Changes to an antibody Fv against a MarR family regulator

The antibody covered a mostly helical surface on a MarR family transcriptional regulator from Pseudomonadota. Its heavy chain lay over acidic and hydrophobic side chains, while its light chain followed a short loop between two helices.

Target sequence: MSTGFYKTMPEVDGRKRCVVGIRGQTEDPAYPVDIWFDSLKSVANVLSIENQQLLKIIAEYEPKTITELAALTGRAVSNVSRTLKTLKKYDLVTLIRSKNTLSARINHQEFVVVINNEK

Starting Fv: VH: EVQLLESGGGLVQPGGSLRLSCAASGFTSRVIGMSWVRQAPGKGLEWVSSIDSKSGGTYYADSVKGRFTISRDNSKNTLYLQMNSLRAEDTAVYYCARSTLRDGQPIAGMDVWGQGTTVTVSS VL: QAVLTQPASLSASPGASASLTCTLRSGISVGDYNIYWYQQKPGSPPQYLLRYSSDSDKQQGSGVPSRFSGSKDASANAGILLISGLQSEDEADYYCMIKNGFISVFGGGTKLTVL

Predicted starting complex, target first:
Amino acid sequence: MSTGFYKTMPEVDGRKRCVVGIRGQTEDPAYPVDIWFDSLKSVANVLSIENQQLLKIIAEYEPKTITELAALTGRAVSNVSRTLKTLKKYDLVTLIRSKNTLSARINHQEFVVVINNEK
Amino acid sequence: EVQLLESGGGLVQPGGSLRLSCAASGFTSRVIGMSWVRQAPGKGLEWVSSIDSKSGGTYYADSVKGRFTISRDNSKNTLYLQMNSLRAEDTAVYYCARSTLRDGQPIAGMDVWGQGTTVTVSS
Amino acid sequence: QAVLTQPASLSASPGASASLTCTLRSGISVGDYNIYWYQQKPGSPPQYLLRYSSDSDKQQGSGVPSRFSGSKDASANAGILLISGLQSEDEADYYCMIKNGFISVFGGGTKLTVL
């Protein structure tokens, strides 16, 4: 039984890296893929600079509410909420309900996008 | 109750250097950032630089990148702006500002301002 | 093209209302941002007035009278500061600001004169 015998990507200073694969462009990856996207365009849209900044703020400040997160970023609550729904769909954040509030936690801080130039 | 006091302004020749200080006192809920904002004589407000109070990450306006350095000393509760290679267009009143995060009604913008310190760059 | 554009001046009578606009550059939607408003009187530092994102997500600065309010005009891509019941002490410069994380941008400011 070798179910846990996959080669995992080495950590850098204790930081785990999220391996991002692209269907049809990631073949025989050296490490197991954590998150699959249908295209490089979808990776660029979801992991945009704006969305990476949002993820960074969530990690640093651990805001207690979506309203607090929106204020921290300077973005409207509706914009942040829509973005969080997209990030949750790709398992980039976890939404946590506590009493009458909703907050977010990031699942990954570092990303490696794997693209093979073979066939 | 939060007070910010800038110092270190003065008259300096082009190409010279100055270091501004901003001493903070009083209580606040959560400080998320501190900033320098300047105002040239008869002109509007211009954001210069900010520091992320949690990570220490620094941000600069394009007009000052490579010449100005924002820093802080948490043990002295003091913000600094090191200004090098000064130009006439850097002449302004320099304000220190603080961004706080209030529970229930978040602000997260520059909600506390100092009185300003004047920098004059002239030959 | 400036990120935020404000008219240089505006005049209004005591007791009337003033509507101060802050227009975002093409490609930046007012619907996506908090709009921060500041008042500055001669010889004094700016003072925080309020921020507005929506009617359900806004914040009034401490001690700021309720006659100061924020709104947005999506068709004009603009934030709006409304000052009702104008008083002589409202004569000041008014700045809007938006931020993206720790990067901030101010408008050019509007000088409000109360005649």

Numbering is sequential along each chain. All structures and outcomes were computed, and none was confirmed by experiment.

1. The first design combined heavy-chain L101D/I107L with light-chain G31L/F102K. L101 had rested against target E68 and L72, and F102 against target Y61, while I107 and G31 made only glancing contact. It was predicted to bind much more weakly than the start and had no reliable pose. Replacing two hydrophobic contacts with charges, one repelling target E68, may have been responsible.

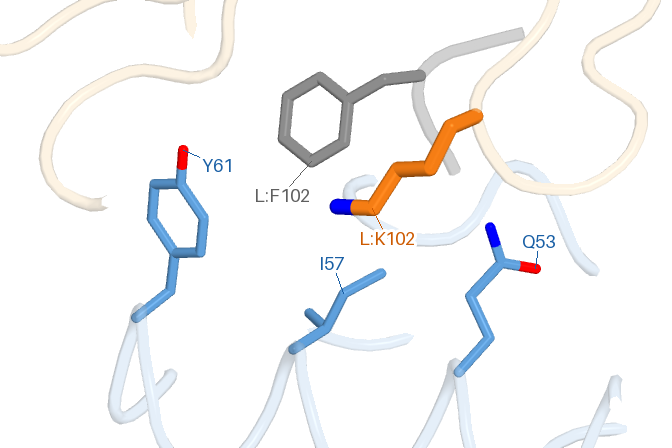
Light-chain F102K overlaid on the earlier pose, with the old side chain gray, the new one orange and target Q53, I57 and Y61 blue. Throughout, dashed lines are the polar contacts of just the one model drawn; the description keeps to bonds found in a majority of the models.

2. Heavy-chain K54Y came with light-chain K99N. K54 had lain against target E60 and Y61; K99 had hydrogen-bonded to the target L72 backbone and touched G74. This was expected to be a much weaker binder than the start. It could not be placed confidently, and either change could have been the cause.

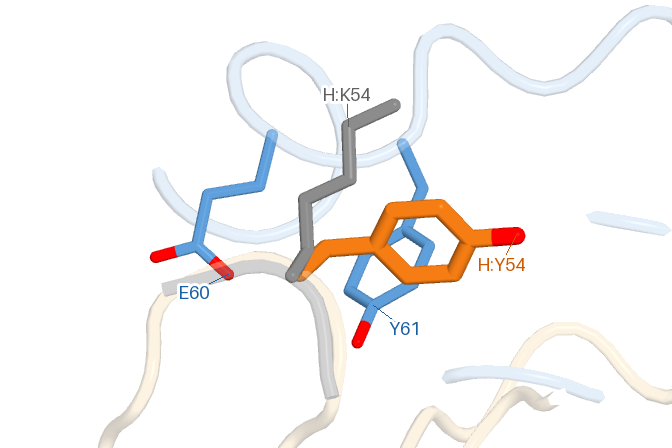
Heavy-chain K54Y overlaid on the earlier pose beside target E60 and Y61.

3. Light-chain N34S shortened a residue that touched target G74 and hydrogen-bonded to the G74 and R75 backbones. Predicted binding was essentially unchanged, so the start was retained. Serine kept only the main-chain bond to target G74, suggesting that asparagine's other contacts added little.

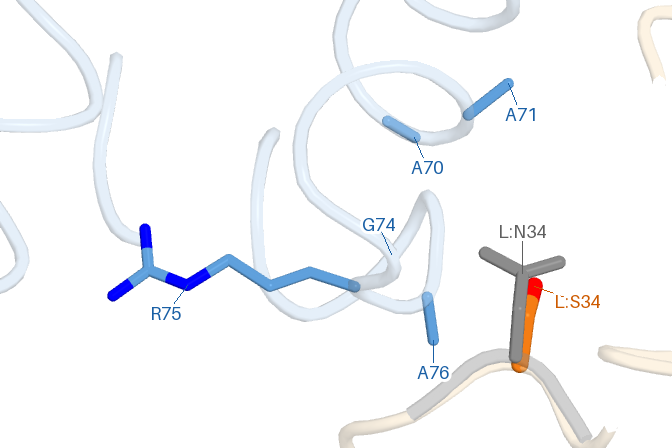
Light-chain N34S beside target G74, R75 and A76.

4. Light-chain D32Y/N100Y replaced a peripheral asparagine and an aspartate that formed a salt bridge with target R82 and hydrogen bonds with R75, A76 and N79. The prediction was for much weaker binding than the start, without a dependable pose. Tyrosine could not supply the aspartate's charge, a plausible but unisolated cause.

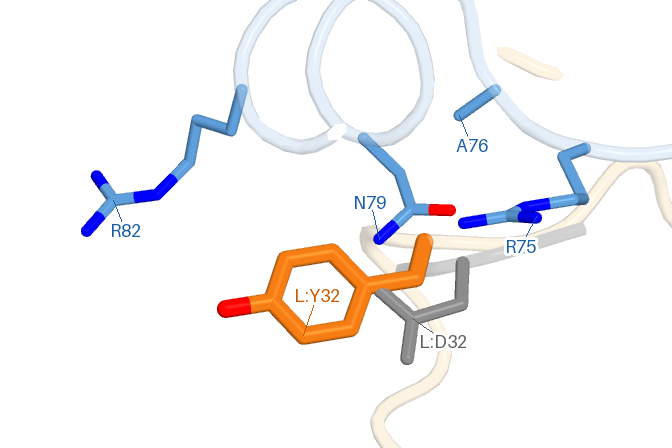
Light-chain D32Y beside target R75, A76, N79 and R82.

5. Light-chain D32W/K99T changed the partners of target R82 and the target L72 backbone together. The design was expected to be a far weaker binder than the start. No convincing complex emerged, perhaps because polar contacts on both sides of the target loop were removed.

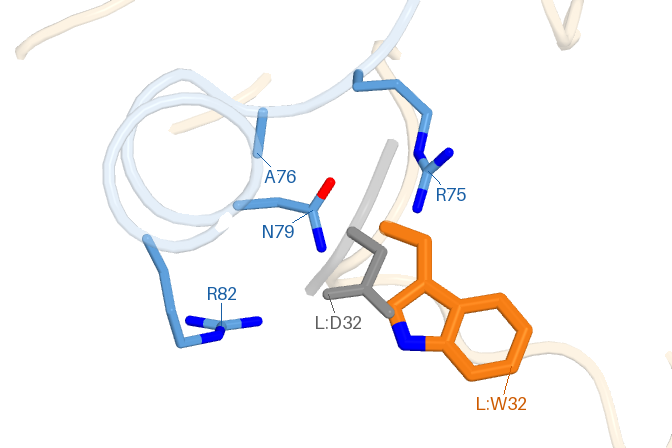
Light-chain D32W overlaid on the earlier pose near target N79 and R82.

6. Heavy-chain L101V and light-chain K99S shortened the leucine against target E68 and L72 and the lysine reaching the target L72 backbone. Compared with the start, the pair was predicted to bind much more weakly. Its placement was uncertain; the shorter side chains may have failed to reach their partners.

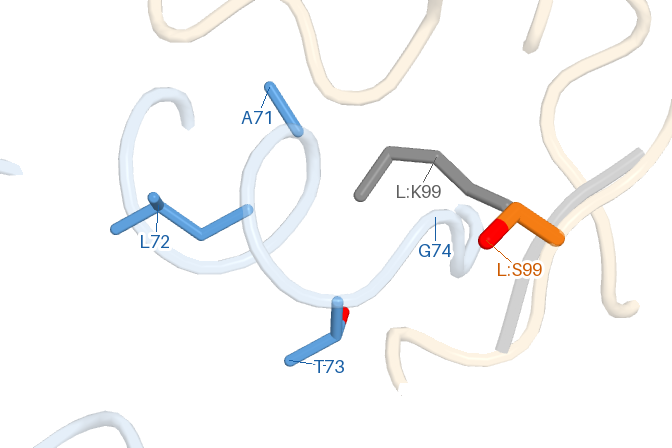
Light-chain K99S overlaid on the earlier pose beside target A71 through G74.

7. Heavy-chain D52P replaced an aspartate that hydrogen-bonded to target Y61 but sat near the like charge of E60. Predicted to bind more tightly, it became the best design so far. Proline only grazed target Y61, and heavy-chain Y59 lost its bond to target K56. However, the heavy-chain S53 backbone bonded to target Y61, heavy-chain D103 paired with target K64, and light-chain K99 reached the target A71 backbone. These contacts, or reduced repulsion, may explain the gain.

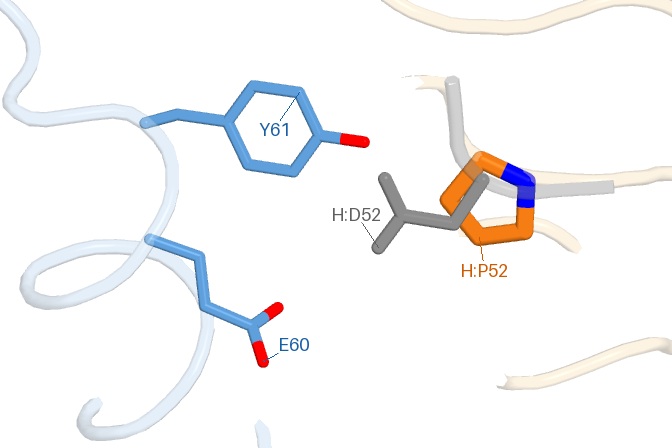
Heavy-chain D52P beside target E60 and Y61.

8. Heavy-chain A108L was paired with light-chain D57V. A108 had sat against target A71, while D57 skimmed target T67 and V77. This was expected to be a much weaker binder than design 7. There was no trustworthy pose, though crowding by leucine was one possible cause.

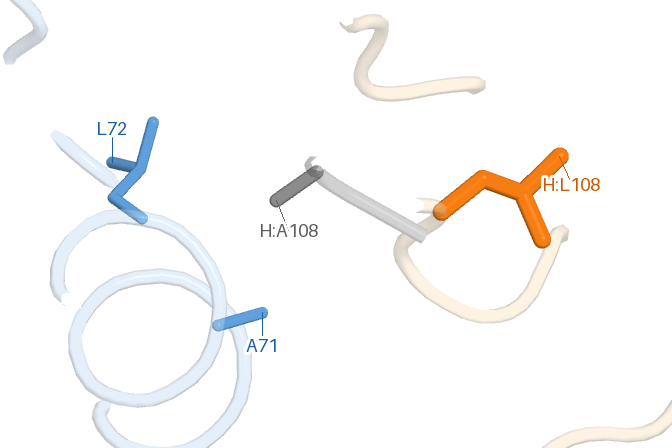
Heavy-chain A108L beside target A71 and L72.

9. Light-chain K99V, on its own, replaced the lysine bonded to the target A71 and L72 backbones. It was predicted to bind far more weakly than design 7 and could not be placed reliably. Lysine's long, positive side chain probably suited the carbonyls exposed at this helix end, consistent with the earlier designs carrying asparagine, threonine or serine here.

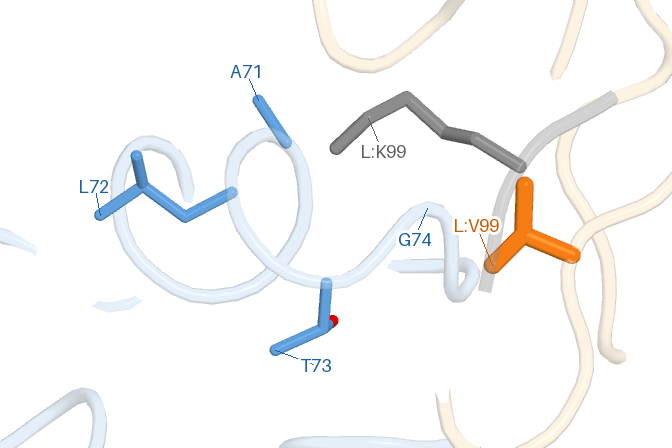
Light-chain K99V beside target A71 through G74.

10. Heavy-chain A108G and light-chain N34Q changed the residues against target A71 and target G74 and R75, respectively. The result was expected to be a stronger binder than design 7, and both changes were kept. Glycine hardly met target A71, whereas glutamine preserved the loop bonds, leaned on target R75 and bonded to the A70 backbone. Its extra reach may have helped, though glycine's share was unknown.

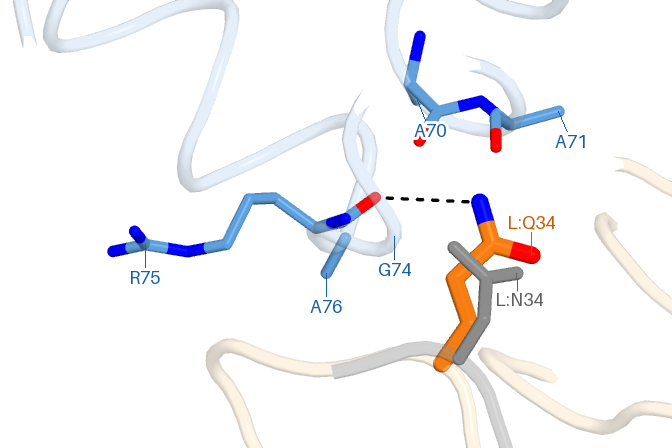
Light-chain N34Q beside target A70, G74 and R75.

11. Heavy-chain I32W came with light-chain D57W. I32 had nestled against target Y61 and L72, its backbone bonded to Y61; D57 had brushed target T67 and V77. Much weaker binding than design 10 was predicted, with no credible pose. One or both tryptophans may have been too bulky.

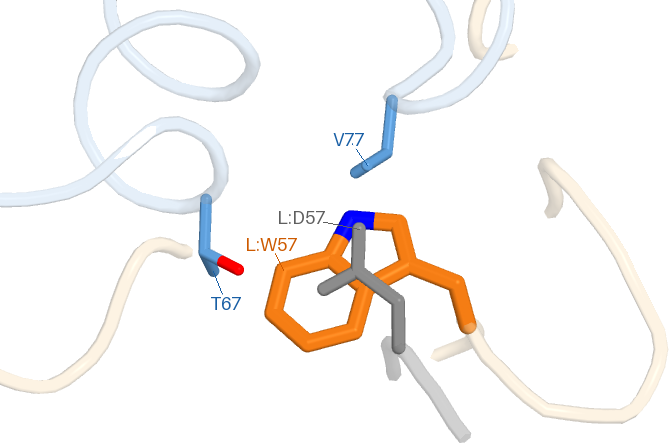
Light-chain D57W beside target T67 and V77.

12. Heavy-chain K54R replaced a lysine that contacted target E60 and Y61 and bonded to Y61 through its backbone. It was predicted to bind more weakly than design 10. Arginine kept the packing but traded that bond for one to the target E60 backbone, suggesting that geometry mattered beyond charge.

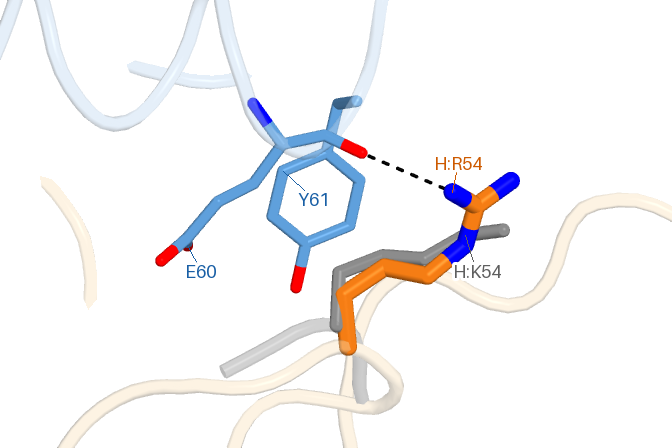
Heavy-chain K54R beside target E60 and Y61.

13. Light-chain G101I added a side chain where glycine shared a main-chain bond with target T73. Expected binding was about the same, and design 10 remained the best design so far. Isoleucine kept the bond and settled against target Q53, I57 and T73; the contacts did not explain why this brought no gain.

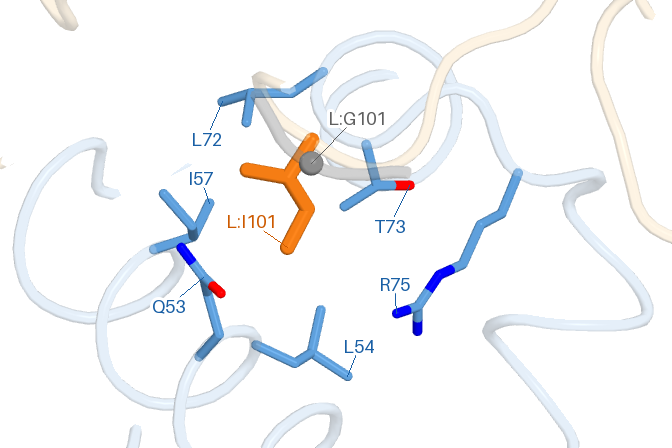
Light-chain G101I beside target Q53, I57 and T73.

14. Light-chain Y36E replaced a tyrosine in faint contact with target A71. It was expected to be a much weaker binder than design 10. Glutamate made no lasting target contact, heavy-chain P106 lost its packing against target T67 and E68, and light-chain K99 lost its bond to target L72. The ring had probably supported the neighbouring binding loops.

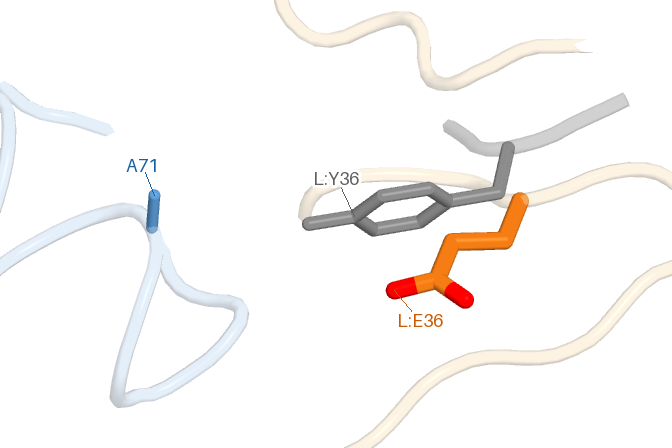
Light-chain Y36E near target A71.

15. Heavy-chain R102G accompanied light-chain G101N. R102 had no persistent target contact, and G101 had its main-chain bond to target T73. This design was predicted to bind more tightly than design 10 and replaced it. Asparagine kept that bond, touched target I57 and hydrogen-bonded to Q53. Heavy-chain L101 and P106 lost some packing, but heavy-chain D103 no longer sat near target E68. Either the new bond or reduced repulsion could have helped.

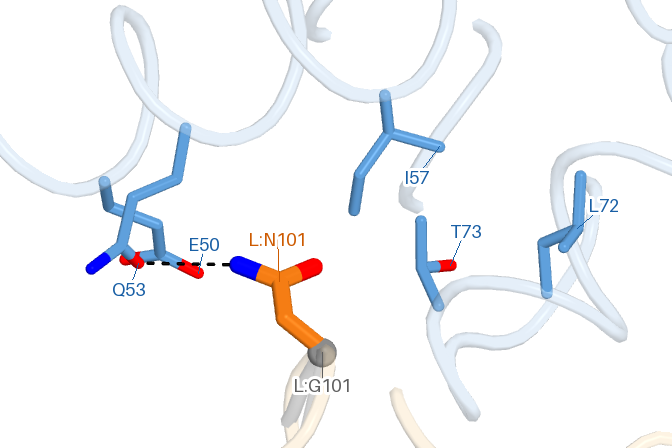
Light-chain G101N beside target Q53, I57 and T73.

16. Heavy-chain M34E/P52D/M110L was combined with light-chain Y33Q. Neither methionine had steadily touched the target; P52 had grazed target Y61, and Y33 the target loop. Expected to be a stronger binder than design 15, it was carried forward. Heavy-chain E34 and L110 stayed off the target, and light-chain Q33 remained marginal. Heavy-chain D52 regained its bond to target Y61 and its proximity to E60, while heavy-chain S53 and K54 each lost a contact. The contacts did not explain the gain.

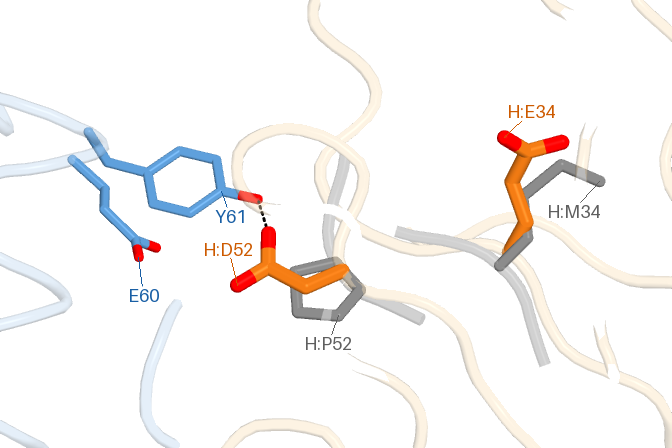
Heavy-chain M34E/P52D with target E60 and Y61.

17. Heavy-chain R30A and light-chain D57M replaced the salt-bridge partner of target E68 and an aspartate skimming target T67 and V77. The pair was predicted to bind more weakly than design 16. Alanine made no steady contact, and methionine's new packing against target V77 probably did not repay the lost bridge.

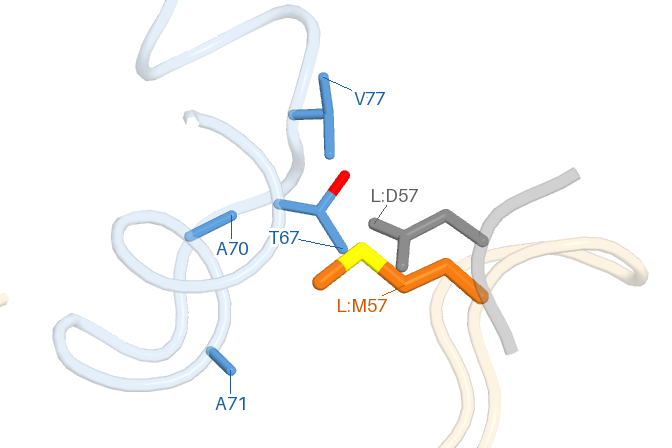
Light-chain D57M beside target T67 and V77.

Design 16 was the best overall, with a confidently modelled interface, and was predicted to bind much more tightly than the start. It carried heavy-chain M34E/R102G/A108G/M110L and light-chain Y33Q/N34Q/G101N.

Final Fv: VH: EVQLLESGGGLVQPGGSLRLSCAASGFTSRVIGESWVRQAPGKGLEWVSSIDSKSGGTYYADSVKGRFTISRDNSKNTLYLQMNSLRAEDTAVYYCARSTLGDGQPIGGLDVWGQGTTVTVSS VL: QAVLTQPASLSASPGASASLTCTLRSGISVGDQQIYWYQQKPGSPPQYLLRYSSDSDKQQGSGVPSRFSGSKDASANAGILLISGLQSEDEADYYCMIKNNFISVFGGGTKLTVL

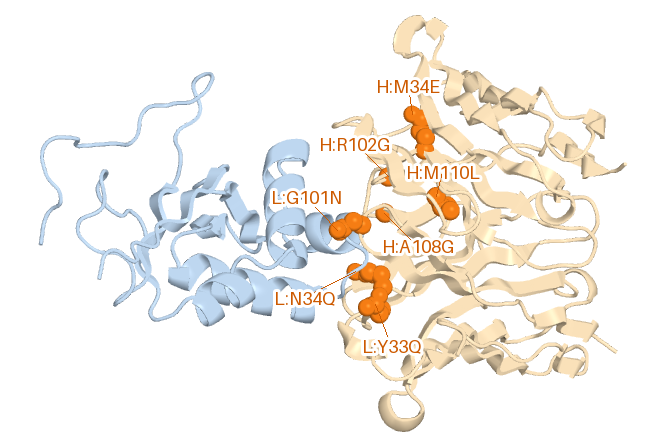
The final complex, with the target pale blue, the binder pale orange and side chains differing from the start as orange spheres.

The predictions favored a polar grip on the target loop and adjoining helices. Single changes most clearly supported light-chain K99, reaching the target A71 and L72 backbones, and the aromatic light-chain Y36. The favored light chain also offered an acidic D32 to target R82, a long amide at Q34 to the target loop, a short amide at N101 to target Q53, and the F102 ring to target I57 and Y61.

On the heavy chain, the predictions favored a positive R30 facing target E68, compact hydrophobic I32 against target Y61 and L72, P106 against target T67 and E68, lysine over arginine at 54, and a small residue at 108. Position 52 accommodated proline or aspartate. Designs that shortened light-chain K99, removed either salt bridge or added bulk at heavy-chain 32 or 108 were disfavored, although the evidence on bridges and bulk came only from combined changes.